# Designing a minibinder against an AraC effector-binding domain

The target is an AraC effector-binding domain-containing protein from unclassified Methylibium.

Target sequence, possibly a single domain: MDDVTILQFPATRVAYLRHVGPYGSPAISQTWLRFSAWAAQRGLFQPDRRVLGAAQDRPPFTAPEQCRYDCCVEVDAAFQPEADVAVQVLPGGPYACVRYSGAGIAALHQAWSRLFREWLPASGRQATDGPALEWYDRPMEIDVKTGYLTCLLCVPLQAM

Starting binder: MTKEERDNATPEQLSKMSVDELIELRFDVAEYMKDEEKMSARVGLINMMIIRTQQKEQAKKRRQ

Computed backbone of the complex, before any changes:
């Protein structure tokens, strides 16, 4: 975790579909599939709009089967909720960010653990209780030689 | 598609498949691949390729 960068993010209005269950579960990719199809049909994947995963909970403080993972796409102020897709505002502020490249969405769990257990304690910073974010490229970046997924892992930080 | 393709298609081969082909492959992997950990990882990769391909297809439709 030697290349962590602190970035300032704006508060971001997102449409989201929620998965409830253990982080790292393969069922999260099924939620992404449903959300992606829904969003694509509505043209929501635009170059200037962020696509994010938002982990709302912190195991073990939340039981794994109660953990919330939100599949998110940034939307404008006019967007209204429909069916299972709701709207929330992800908090703005400083985030500790690192580029992750690895095998599948489930492997991200280990990278998150190292960021929270190793980098954050050594940094002298503290996380907020806001969601930890996975920022995905568009199209979702997969290295065709390795099959590795690339995203930016973002931990919300308390102000100094 | 062959058993070898089902079990061993490379990420590059997957990236060239249509959404419909990927969905069919995913059902075959889930139905017939015996190693649960390998099956789960392969389904995950296929799901990510479907998402990637859907996003690229959205861009093409908007241009038409």
């Amino acid at each position: 975790m030697d290349d962590v960068t602190i970035l300032q993010f704006p508060a971001t209005r997102v449409a989201y579909l929620r998965h409830v269950g253990p982080y790292g579960s393969p069922a999260i990719s099924q939620t992404w599939l449903r959300f992606s199809a829904w969003a694509a049909q509505r043209g929501l994947f635009q170059p200037d709009r962020r696509v994010l995963g938002a982990a709302q909970d912190r195991p073990p403080f939340t039981a794994p089967e109660q953990c919330r993972y939100d599949c998110c796409v940034e939307v404008d102020a006019a967007f209204q909720p429909e069916a299972d897709v709701a709207v929330q505002v992800l908090p703005g502020g400083p985030y500790a960010c690192v580029r992750y490249s690895g095998a599948g969405i489930a492997a991200l769990h280990q990278a998150w653990s190292r960021l929270f257990r190793e980098w954050l304690p050594a940094s002298g910073r503290q996380a907020t209780d806001g969601p930890a974010l996975e920022w995905y490229d568009r199209p979702m970046e997969i290295d065709v030689k390795t099959g590795y997924l690339t995203c930016l892992l973002c931990v919300p930080l308390q102000a100094m | 598609m062959t058993k070898e393709e089902r079990d061993n298609a490379t990420p590059e081969q997957l990236s060239k498949m249509s959404v419909d082909e990927l969905i069919e492959l995913r059902f075959d992997v889930a139905e017939y691949m015996k190693d649960e950990e390998k099956m789960s990882a392969r389904v995950g990769l296929i799901n990510m390729m479907i998402i990637r391909t859907q996003q690229k297809e959205q861009a093409k439709k908007r241009r038409q």

Every structure and outcome here is computed, and no binder has been made or tested in a lab.

## Trial 1: I51F and R52Y

Two neighbors in the binder's fourth helix, Ile51 and Arg52, become aromatic. The starting design has no reliable placement on the target, so their contacts are unknown. The pair is predicted to impair binding. The placement stays uncertain, and the starting design remains the current lead.

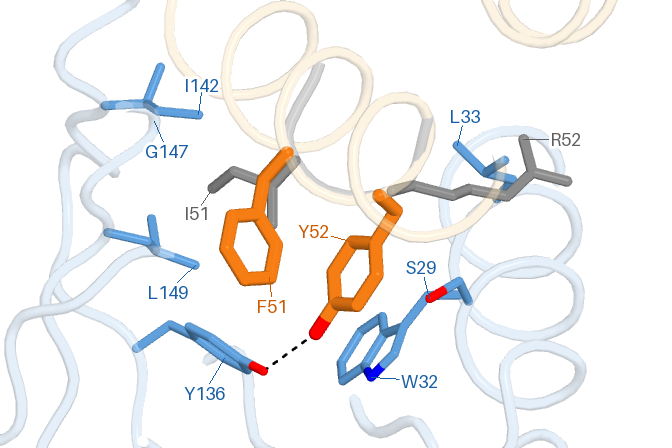
I51F and R52Y near target Trp32, Leu33 and Ile142, with old side chains gray, new ones orange and target residues blue. Throughout, dashed lines are the polar contacts of just the one model drawn; some don't hold up in repeat predictions, and the text doesn't count them.

## Trial 2: P11T

Binder Pro11, in the second helix and without known partners, becomes threonine. The predicted effect is negative. Removing proline frees the backbone, but no trustworthy pose emerges to explain the result.

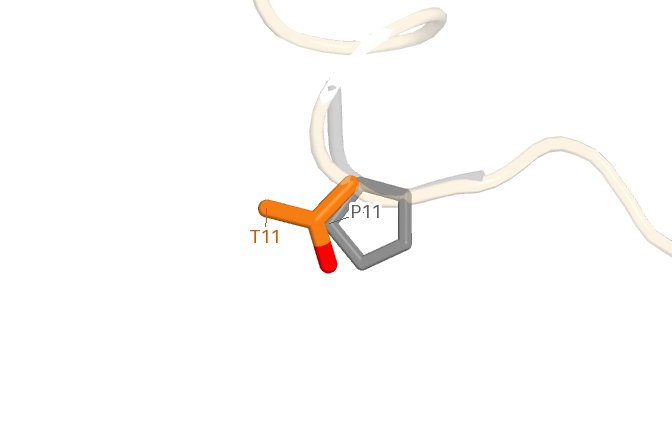
P11T, with no target residue close enough to draw.

## Trial 3: I51K and Q54L

Binder Ile51 gains a charge while Gln54, a turn along the helix, becomes hydrophobic. Neither has established contacts. This variant is inferior by the score, and its position on the target is still unresolved.

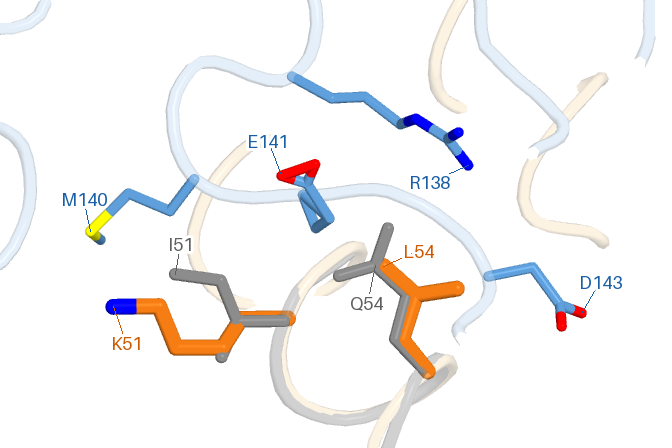
I51K and Q54L near target Arg138, Met140, Glu141 and Asp143.

## Trial 4: M48L

Branched leucine replaces flexible Met48 in the binder's fourth helix, again with no known contacts. By the model, the variant is less likely to bind. Without a settled pose, the reason is unclear.

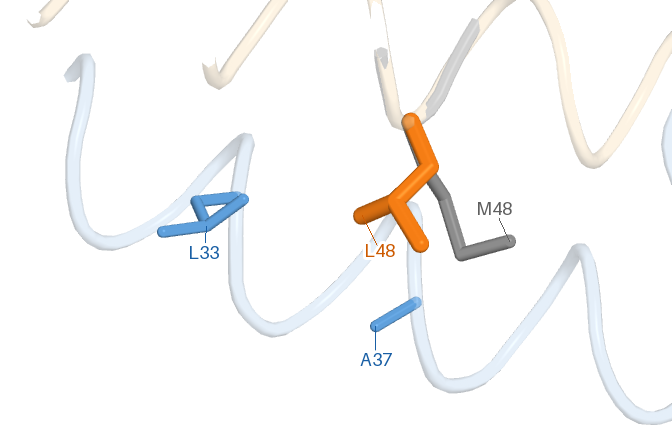
M48L near target Leu33 and Ala37.

## Trial 5: S15T

Binder Ser15, a second-helix residue with no assignable partners, gains a methyl group as threonine. The mutation is predicted to improve binding greatly, and it enters the current lead.

A well-defined pose now appears, with the binder's fourth helix against the target. Thr15 itself only grazes target Val144, which hardly explains so large a change, so the benefit may be indirect.

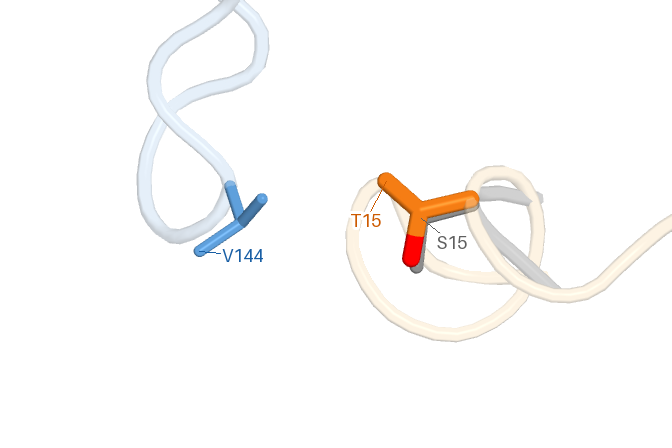
S15T beside target Val144.

## Trial 6: E37V

Binder Glu37, in the fourth helix, brushes target Ile105 and Ala106. With valine there, the predicted effect is negative. Val37 makes no lasting contact, and binder Ile50 loses its packing against target Ser36. Valine is shorter and a poorer helix former, and either property could contribute.

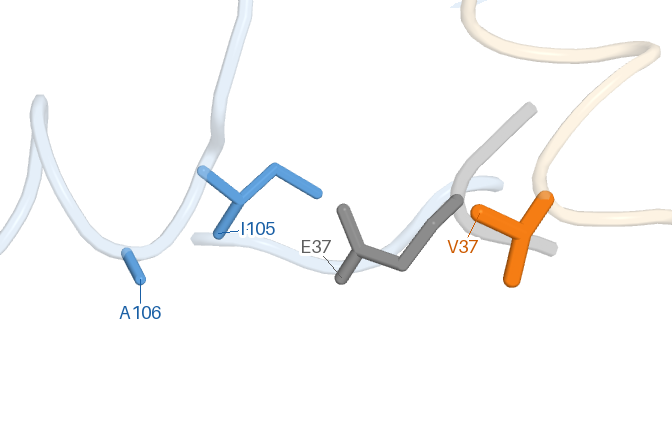
E37V near target Ile105 and Ala106.

## Trial 7: Q55E and R62I

Both mutations fall in the fourth helix. Binder Gln55 packs against target Phe45 and Pro139, shares a backbone hydrogen bond with Phe45 and hydrogen-bonds to the Met140 backbone. Binder Arg62 hydrogen-bonds to target Gln46, rests on Pro47 and forms a salt bridge with Asp48.

The variant is far inferior by the score, and the pose becomes unreliable. Isoleucine cannot form the salt bridge, and glutamate brings a charge to a largely nonpolar spot. Either could be responsible.

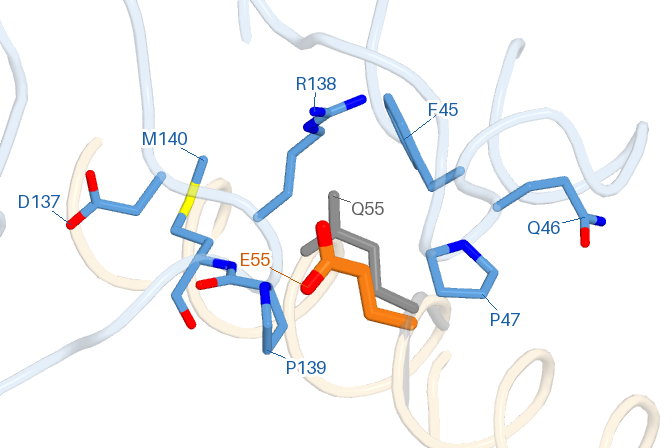
Q55E near target Phe45, Gln46, Pro139 and Met140.

## Trial 8: I51L and Q55L

Leucine replaces both binder Gln55, which bridges the target's Phe45 and Met140 loops, and Ile51, which packs against target Ser36, Phe45, Val51 and Met140. Together the mutations are predicted to impair binding severely, and no dependable pose remains. Hydrophobicity alone seems insufficient here, and shape may matter at either position.

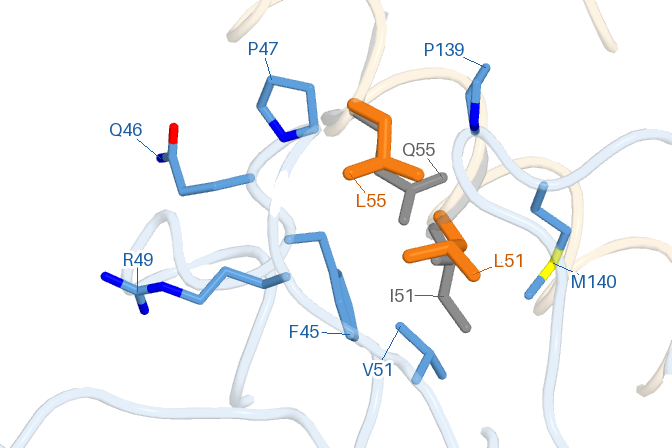
I51L and Q55L near target Phe45, Val51, Pro139 and Met140.

## Trial 9: M49F

Met49, in the binder's fourth helix, leans on target Ile142 and becomes phenylalanine. The model rates this variant less likely to bind. The ring packs against the same residue and finds no new partner, so the contacts leave the decline unexplained.

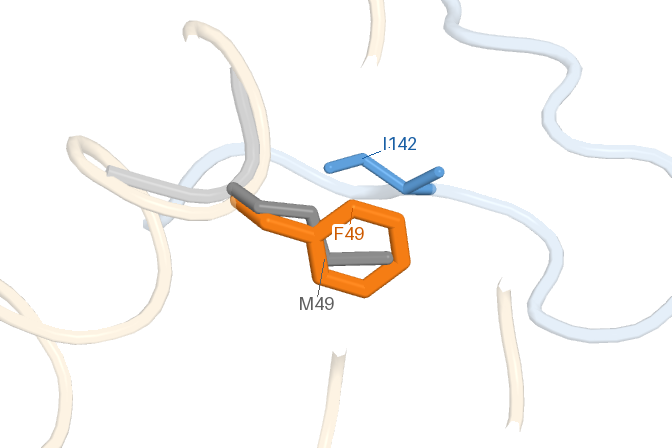
M49F beside target Ile142.

## Trial 10: R26G

Arg26, in the binder's third helix, lies against target Leu33 and Ala37. Glycine removes its side chain entirely. The predicted effect is positive, and R26G joins S15T in the current lead.

Gly26 only skims target Leu33, but neighboring binder Phe27 now packs against target Leu33, Arg34 and Ala37. Removing a long, charged side chain probably lets the ring settle onto this target helix.

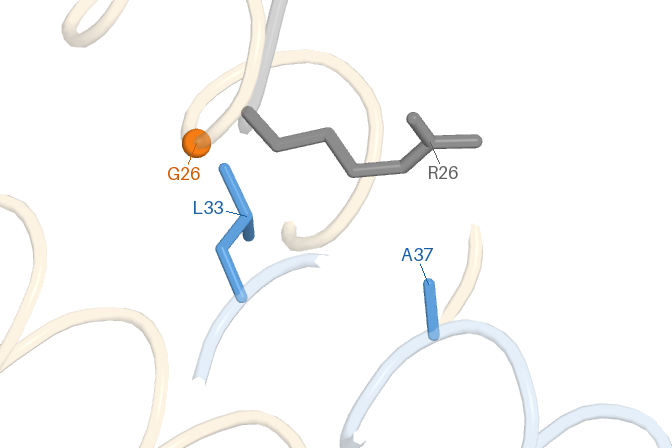
R26G near target Leu33 and Ala37.

## Trial 11: E36M and I51Y

Binder Glu36, early in the fourth helix, rests on target Pro26 and becomes methionine. Binder Ile51, against target Phe45, Val51 and Met140, becomes tyrosine. The variant is much less likely to bind, by the model, and loses its defined pose. Tyrosine may crowd the hydrophobic site, though E36M could also be the cause.

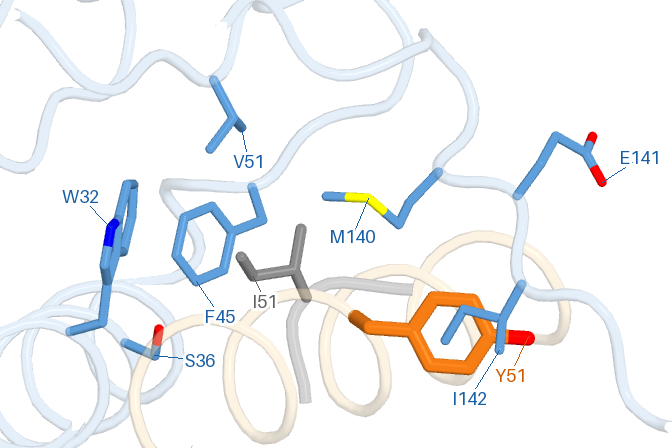
I51Y near target Trp32, Phe45, Val51 and Met140.

## Trial 12: A30R

Binder Ala30, in the third helix, lightly touches target Gln30 and Leu33. Arginine in its place has a strongly negative predicted effect, leaving the placement uncertain. There is probably too little room for a long, charged side chain, which fits the lesson from R26G a turn away.

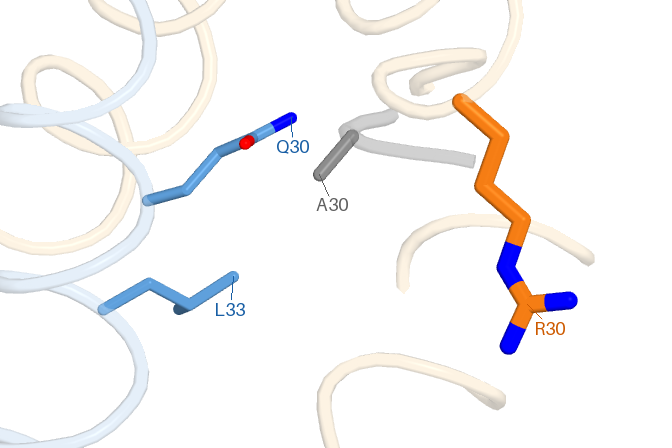
A30R near target Gln30 and Leu33.

## Trial 13: E12F and I23M

Binder Glu12, in the second helix, grazes target Val144, and Ile23, in the third, packs against target Ala37. Changing them to phenylalanine and methionine is predicted to impair binding sharply. The pose is no longer credible, so the loss cannot be traced to either site.

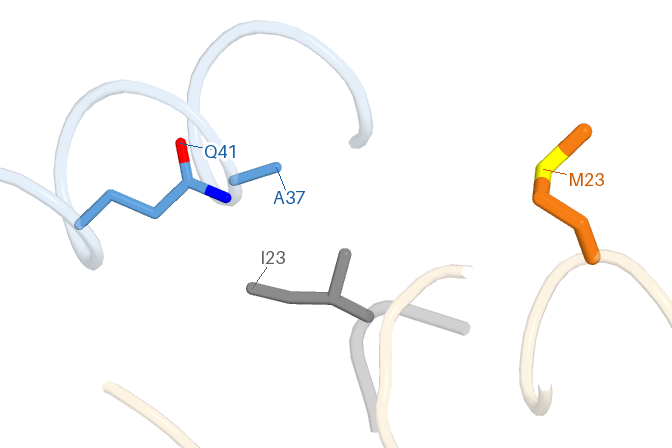
I23M near target Ala37 and Gln41.

## Trial 14: I23Q and E36Y

Binder Ile23, on target Ala37, becomes polar glutamine, while binder Glu36, on target Pro26, becomes bulky tyrosine. The pair is far inferior by the score and has no convincing pose. Glutamine may suit the nonpolar contact poorly, or tyrosine may not fit, but neither is tested alone.

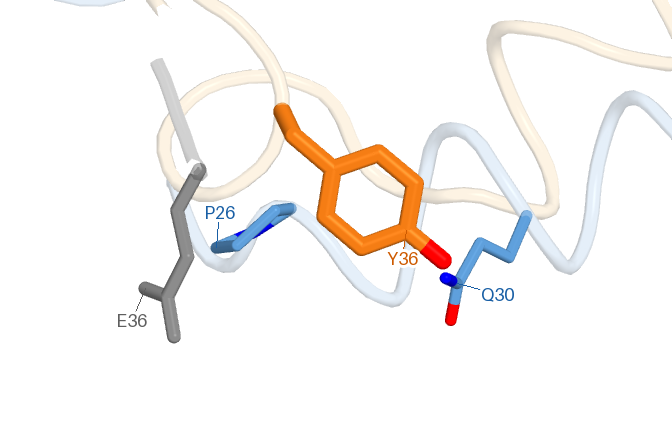
E36Y near target Pro26 and Gln30.

## Trial 15: Q54N and Q55M

Binder Gln54 packs against target Ala40, Gly43 and Phe45 and hydrogen-bonds to the Phe45 backbone. In the current lead, binder Gln55 contacts target Phe45 and hydrogen-bonds to the Met140 backbone. Asparagine and methionine at these positions are predicted to improve binding, and both are carried forward.

The shorter Asn54 gives up Gly43 but keeps the other contacts. Met55 loses the hydrogen bond to Met140, makes a backbone one with Phe45, and packs across target Phe45, Gln46, Pro47, Pro139 and Met140. Nearby, binder Met48 trades target Met140 for Pro139, and binder Lys56 gains Met140 as Ile51 loses it. In the third helix, Ala30 settles against target Gln30 and Phe27 leaves target Ala37.

Flexible, unbranched methionine may fill the gap between the target loops especially well, although the credit belongs to the pair.

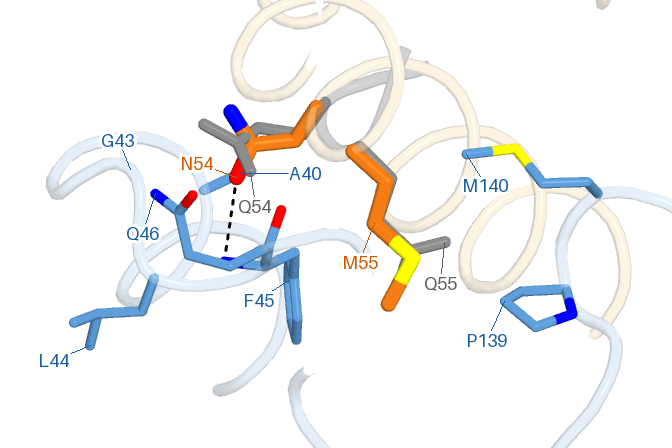
Q54N and Q55M near target Ala40, Phe45, Gln46, Pro139 and Met140.

## Trial 16: R52H

Binder Arg52, which packs against target Met140 and Ile142, becomes histidine. Predicted binding is essentially unchanged, so the current lead keeps arginine. His52 retains both partners and adds packing and a hydrogen bond to the backbone at target Pro139. Binder Met48 loses target Ile142, however, which may offset the gain.

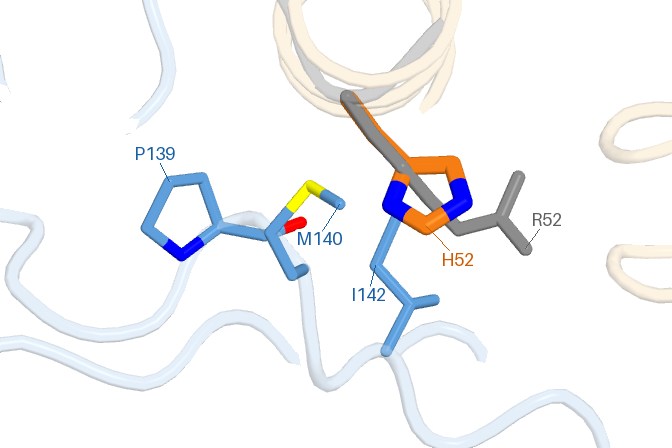
R52H near target Pro139, Met140 and Ile142.

## The resulting design

The best design carries S15T, R26G, Q54N and Q55M. It is far superior to the start by the score and has a confidently predicted interface.

Final sequence: MTKEERDNATPEQLTKMSVDELIELGFDVAEYMKDEEKMSARVGLINMMIIRTNMKEQAKKRRQ

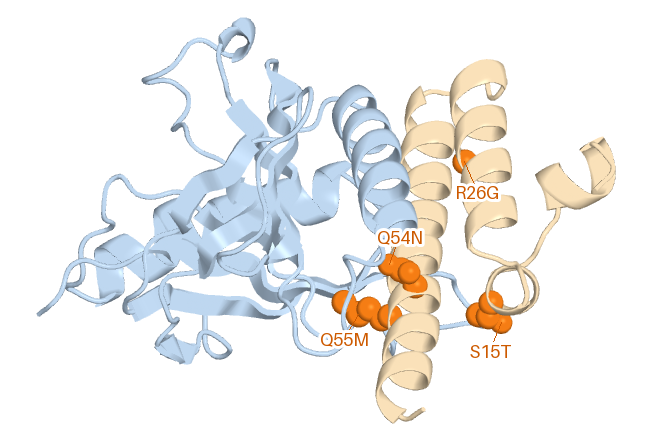
The final complex, with the target pale blue, the binder pale orange and the mutated side chains as orange spheres.

## What this target wants

The predictions favor a binder whose fourth helix carries a hydrophobic core: Met48 against target Tyr136, Pro139, Ile142 and Leu149, Ile51 against Phe45 and Val51, and Met55 between the Phe45 and Pro139 loops. Polar side chains flank it. Binder Asn47 hydrogen-bonds to the target helix around Ser36, Asn54 to the Phe45 backbone and Gln58 to Gln46, while Arg62 pairs with target Asp48. Binder position 52 accepts arginine or histidine.

On the third helix, the model favors small residues at 26 and 30, with Phe27 against target Leu33 and Arg34. It also prefers threonine to serine at binder position 15, although Thr15 has no steady contact in the final complex.

The predictions argue against arginine at binder positions 26 and 30, valine at 37 and phenylalanine at 49. Replacing Ile23, Glu36 or Ile51 also looks risky, though those positions are only ever mutated in pairs.